Side chain swaps in a minibinder against a GntR family regulator

The starting design was a 63-residue minibinder that rested mostly by its loops against a GntR family transcriptional regulator from Mycobacteriaceae. All structures and binding effects here were computed with a model, not measured.

The target, possibly one domain of the full protein: MNFTKLLRIDAQPDGPLFEQVRIQLIDAVRQGVLPAGTRLPTVRELAGQLGLAANTVARAYRELEAAGVVETRGRFGTFVASSDPAEAAMTAAASAFVAATRAVGLDKADALRYLDAAFGNAGTSGAQPNSSMVSDGRASASDRSR

The starting binder: PESVEDYYDLIFVDENGEDASLGPDVYLRNIETGELIEVKGYYDMSDEEWRRLEEEMIERAKQ

In silico complex, binder last:
């Protein structure tokens, strides 16, 4: 697959190049252009296609893997993860935050206060933050299948 | 154009010490000699640091 048609890397300073690669791969996965189970090019192949340094691509892949968007299967390659990539990314981030919270002896209520502060949502009390962006899609579907 | 990839394979090693398509430990292996050189900080290198390392590794391979 020719990734120069999928990714539009801008040499202009809109952000680090690895971030552009990362975000645009996430978008391609979310749009279904890169279905689950798709084998991504090797680091060298993609770097060559995009004209980027190998470590730039490798960093993007490592961050995607840490977020659960892709998975490494030994020598066979790096593949689009078989679960919803956005849900996997948010699950991984939430797990890391919970681990950090527990490591310092805090509980869920404390963690939620820190999240509210980070988003700046303290000013939205009484407004309808009627978003279900992360609330239902993760918890109910996968647990039932066991 | 001359690149580090003309002289070295890029090797990723996972936490179990096994070769992988991506991994926390990164090495350059000289294609002709098999010499293996660890690249510490690979994922966090700036573009300039990486270019400097590339030049050094290419020069090393020519010696």
């Amino acid at each position: 697959m020719n990734f120069t048609k999928l990714l539009r890397i801008d040499a202009q300073p809109d952000g680090p190049l690895f971030e552009q690669v990362r975000i645009q791969l996430i978008d391609a996965v979310r749009q279904g252009v890169l279905p689950a189970g798709t084998r991504l090019p090797t680091v060298r192949e993609l770097a060559g296609q995009l004209g980027l340094a190998a470590n730039t691509v490798a960093r993007a892949y490592r961050e995607l893997e840490a977020a659960g968007v892709v998975e490494t299967r030994g020598r066979f390659g790096t593949f689009v993860a078989s679960s919803d990539p956005a849900e996997a990314a948010m699950t991984a981030a939430a797990s890391a935050f919970v681990a950090a919270t527990r490591a310092v002896g805090l509980d869920k209520a404390d963690a939620l206060r820190y999240l509210d502060a980070a988003f700046g949502n303290a000013g939205t009390s009484g407004a309808q933050p009627n978003s279900s962006m992360v609330s239902d899609g993760r918890a109910s579907a996968s647990d039932r299948s066991r | 154009p001359e690149s580090v990839e003309d002289y070295y394979d890029l090797i990723f090693v996972d936490e179990n010490g096994e070769d992988a398509s991506l991994g926390p430990d990164v090495y350059l292996r000289n294609i002709e000699t098999g010499e293996l050189i660890e690249v510490k900080g690979y994922y966090d290198m700036s573009d300039e640091e990486w270019r400097r390392l590339e030049e050094e590794m290419i020069e090393r391979a020519k010696q």

The binder's loop from D19 to P24 lay along the target's G74, R75 and G77 and reached the helix bearing A58, Y61 and R62. On another loop, binder Y42 and Y43 covered that helix from N55 to R62. Binder F12 sat against target V43 and A58, while binder E5 and D9 met target R44. Each trial was made on the best design so far, the current lead.

The first trial, P24T, replaced a loop proline that leaned on target R62. Judged against the starting design, it was predicted to bind far more weakly. The model could not place the variant reliably, perhaps because the loop needed the stiffness of the proline ring.

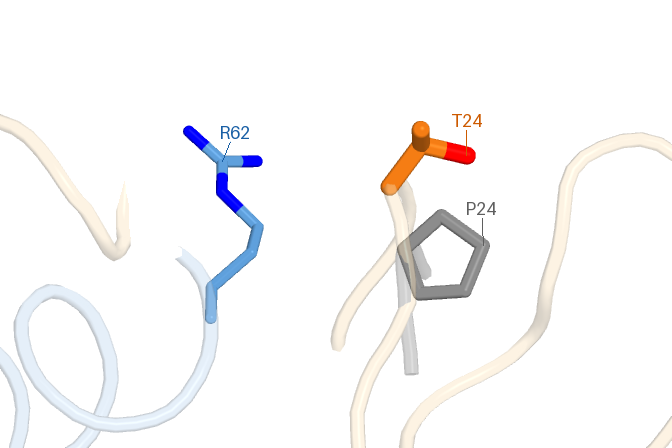
P24T beside target R62, with the old side chain in gray, the new one in orange and the target in blue. Throughout, dashed lines are the polar contacts of just the one model drawn; the text goes by what most predictions agree on, which may be fewer bonds.

G23E changed the neighboring glycine, which only grazed target R62. If this swap were made, binding would probably be severely compromised. No dependable pose emerged. Glycine allows turns that other residues strain to make, and the loop may have needed that freedom or lacked room for glutamate.

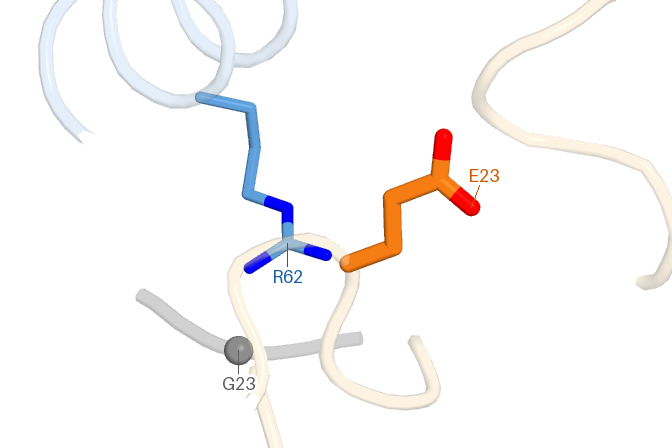
G23E near target R62, with the variant laid onto the earlier pose.

Y42H replaced a tyrosine that lay against target N55 and A58 and hydrogen bonded with N55. The swap was predicted to be detrimental to binding. Histidine still touched N55 but lost the hydrogen bonds and the A58 contact, suggesting that the smaller, more polar ring covered this patch less well.

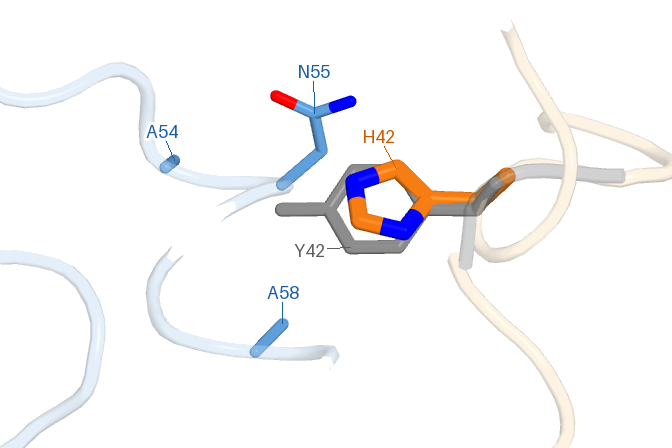
Y42H with target A54, N55 and A58.

Y43V altered the next tyrosine, which spanned target A58, R59 and R62. According to the model, it likely diminished binding greatly. The binder no longer settled convincingly on the target. A broad ring can lie along arginine side chains, and valine probably lacked the reach.

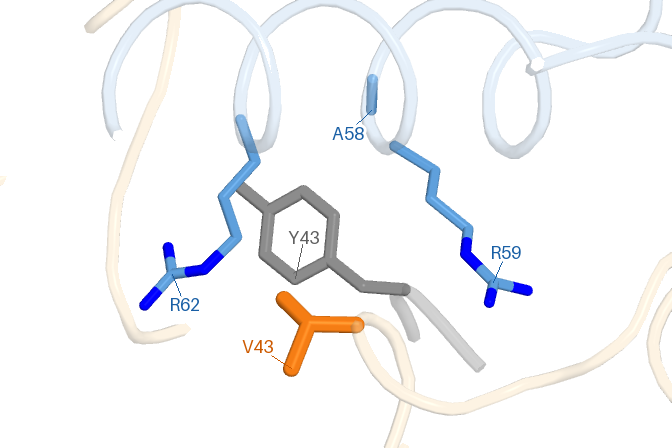
Y43V with target A58, R59 and R62.

E5F exchanged a loop glutamate that rested on target R44. Compared with the current lead, still the starting design, it improved predicted binding and was carried forward. Phenylalanine touched both R44 and A54 of the target, and binder L10 also came against R44. The ring plausibly gave the arginine's stem and the alanine's methyl a better nonpolar partner.

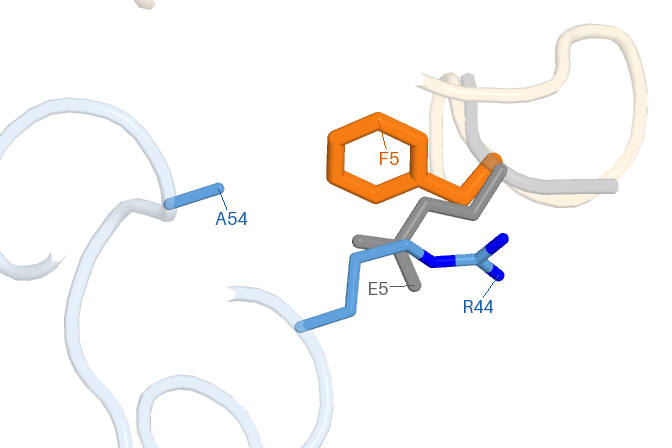
E5F with target R44 and A54.

D19K reversed the charge of an aspartate that had begun in a salt bridge with target R75, but in the current lead only brushed G74 and R75. With this swap, binding would probably be about the same, and it was not kept. Lysine lay against R75 despite their like charges, so added contact may have offset the repulsion.

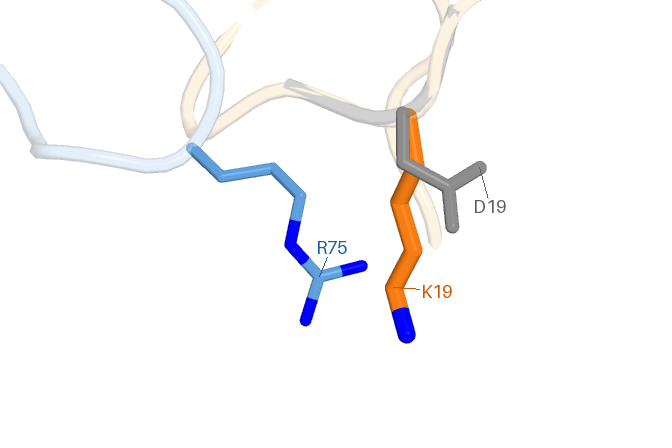
D19K beside target R75, with the old binder laid onto the new pose.

L22V shortened a loop leucine nestled against target Y61 and R62. Relative to the current lead, it was expected to be very harmful to binding. Valine touched both residues and target A58 too, so the contacts alone did not explain the drop. Its branching close to the backbone may have suited the loop poorly.

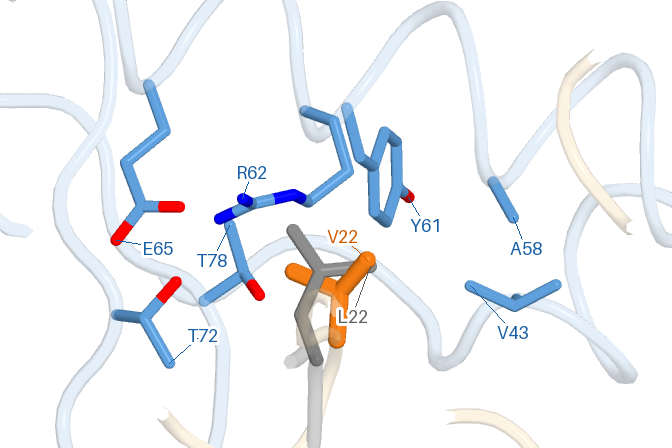
L22V among target residues including A58, Y61 and R62.

D19E + S21A paired two swaps in that loop. The aspartate skimmed target G74 and R75, while the serine hydrogen bonded to target G74, G77 and T78. From what the model said, the pair likely enhanced binding, and both joined the current lead. Glutamate only grazed R75. Alanine kept the backbone hydrogen bond to G74 and the contact with G77, and binder L22 now reached target T72. The serine hydroxyl thus seemed dispensable, though neither swap could be credited alone.

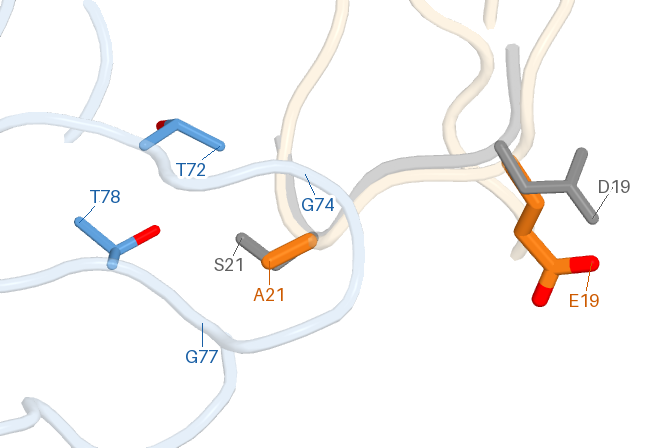
D19E + S21A with target T72, G74, G77 and T78.

E18L + L22Y changed a glutamate with no lasting target contact and the leucine that now met target Y61, R62 and T72. Judged against the current lead, the pair sharply reduced modelled binding. No trustworthy pose remained. Tyrosine may have been too bulky for the leucine's place, although E18L could have contributed.

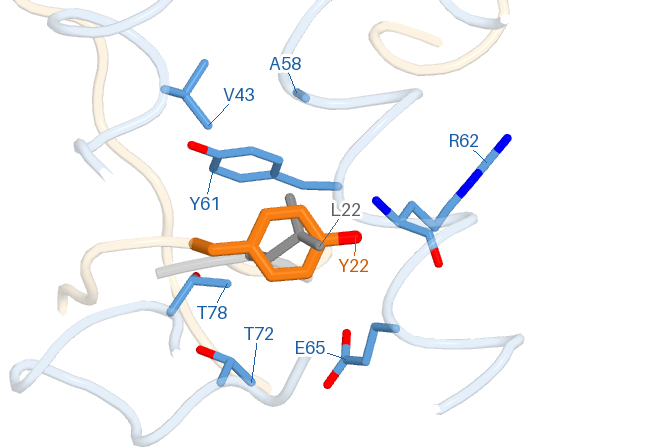
L22Y among target residues including Y61, R62 and T72.

F5W + F12Y enlarged two binder rings, F5 on target R44 and A54, and the strand residue F12 on target V43 and A58. If both swaps were made, binding would probably suffer badly. The model found no convincing placement. A hydroxyl against nonpolar side chains could have been costly, as could tryptophan's bulk, and the trial did not separate them.

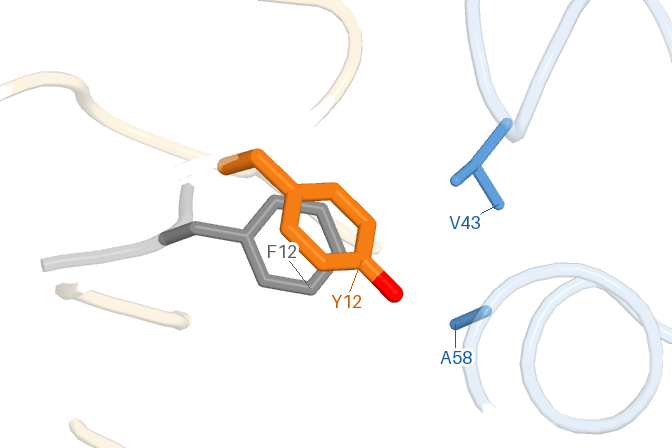
F12Y with target V43 and A58.

F5E + G41N returned glutamate to the position facing target R44 and A54, and replaced a loop glycine that made no consistent contact. The pair was predicted to be roughly neutral for binding, and the current lead stayed. Glutamate lost A54 but formed a salt bridge with R44, while asparagine found no steady partner. Since E5F had helped earlier, the salt bridge or an indirect effect of G41N may have made up for the ring.

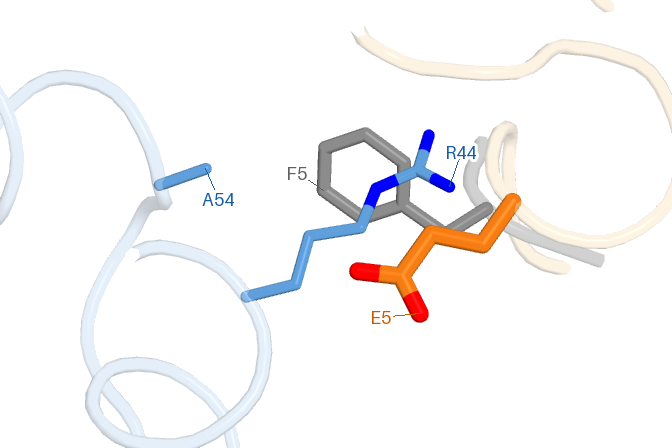
F5E with target R44 and A54.

L22Q put a polar side chain where leucine met target Y61, R62 and T72. By the model's account, it likely weakened binding a great deal. Glutamine kept Y61 and T72, lost R62 and hydrogen bonded to the backbone of target A58, while binder Y42 gained a bond to the backbone of target A54. These bonds apparently could not replace leucine's nonpolar fit.

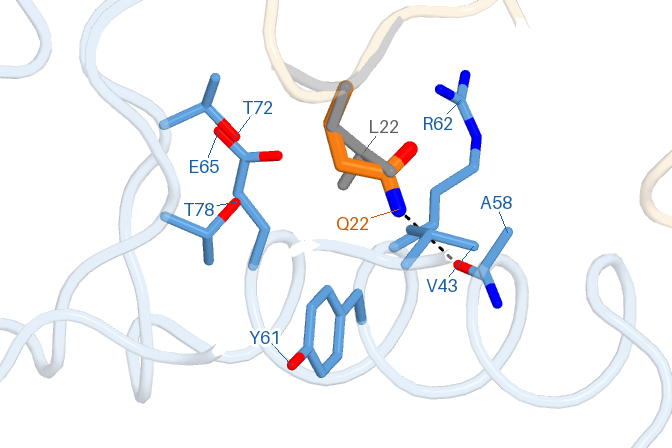
L22Q near target A58, Y61, R62 and T72, with the old binder laid onto the new pose.

A20T enlarged a loop alanine that sat on target G74. Set against the current lead, it gave much poorer predicted binding. Threonine merely brushed target R75, and binder L10, L22 and W50 lost their respective contacts with target R44, T72 and N55. Such scattered losses suggested that the extra bulk shifted the whole binder.

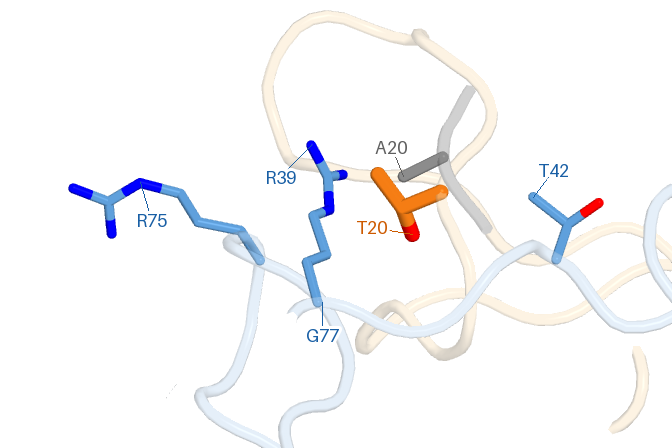
A20T with target R39, T42, R75 and G77, with the old binder laid onto the new pose.

Y42F removed the hydroxyl from the tyrosine that covered target N55 and A58 and bonded to the N55 backbone. With this change, binding would probably be improved, and the variant became the current lead. Phenylalanine touched target A54 as well as N55 and A58, and its own backbone hydrogen bonded to N55. Together with Y42H, this suggested that the alanine-lined patch preferred a nonpolar ring.

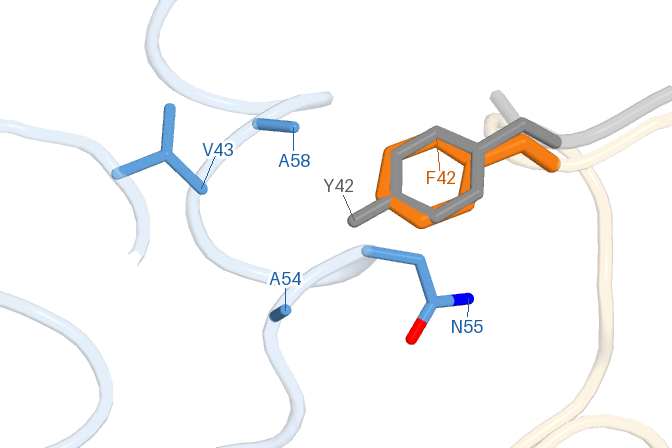
Y42F with target V43, A54, N55 and A58.

L22T + Y43I replaced the leucine on target Y61, R62 and T72 and the tyrosine on target A58, R59 and R62. The pair was computed to be strongly detrimental to binding. Threonine kept Y61 and hydrogen bonded to T72 but lost R62, while isoleucine retained the tyrosine's partners. Either could have fitted less snugly, as both positions had been sensitive to single swaps.

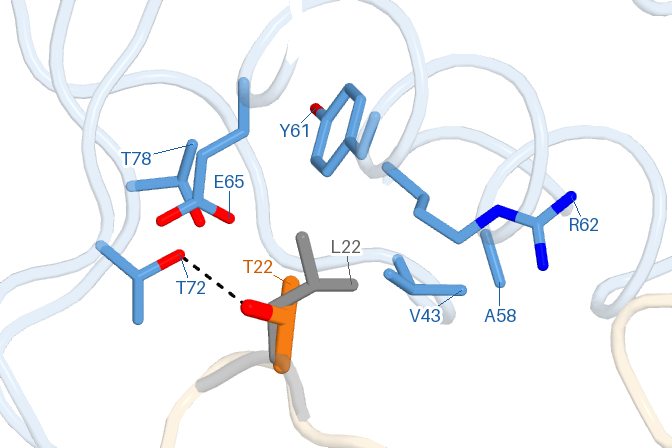
L22T among target residues including Y61, R62 and T72.

F5Y + Y43Q changed the phenylalanine on target R44 and A54 and the tyrosine across target A58, R59 and R62. The model indicated that the pair likely diminished binding. The new tyrosine held R44 but lost A54, and glutamine kept the old contacts. The missing A54 contact or the loss of a broad ring at binder position 43 might have been responsible.

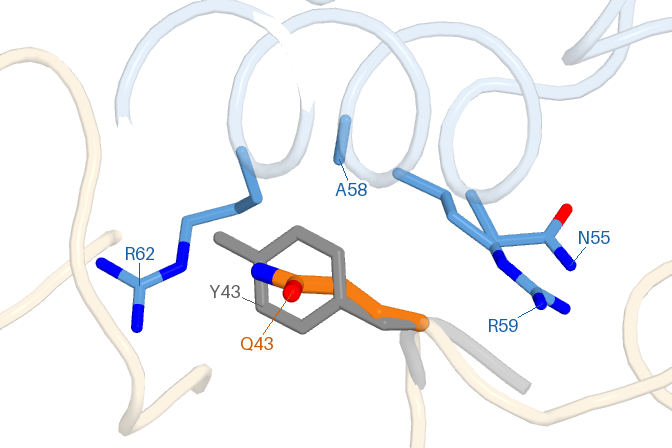
Y43Q with target N55, A58, R59 and R62, with the old binder laid onto the new pose.

The best design overall carried E5F + D19E + S21A + Y42F. It had a confidently modelled interface and was predicted to bind far better than the start.

Its sequence: PESVFDYYDLIFVDENGEEAALGPDVYLRNIETGELIEVKGFYDMSDEEWRRLEEEMIERAKQ

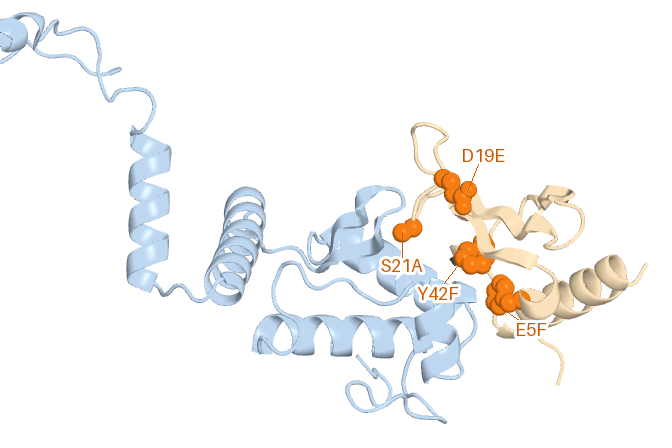
The whole final complex, with the target in pale blue, the binder in pale orange and the side chains of E5F + D19E + S21A + Y42F as orange spheres.

For this target, the predictions favored close, largely nonpolar coverage of the helix from A54 to R62. On the binder, that meant leucine at 22, phenylalanine at 42 and tyrosine at 43, with G23 and P24 probably shaping the loop. Small alanines at 20 and 21 suited the target's G74 and G77. Phenylalanine served at 12 and at 5, though glutamate at 5 did about as well alongside G41N. Around this core, binder D9 and D44 formed salt bridges with target R44 and R59, and binder W50 and the M45 backbone met target N55. Binder position 19 tolerated either charge. The predictions argued against extra bulk at 20, replacing L22, G23 or P24, shrinking the side chains at 42 or 43, and enlarging the rings at 5 and 12 together.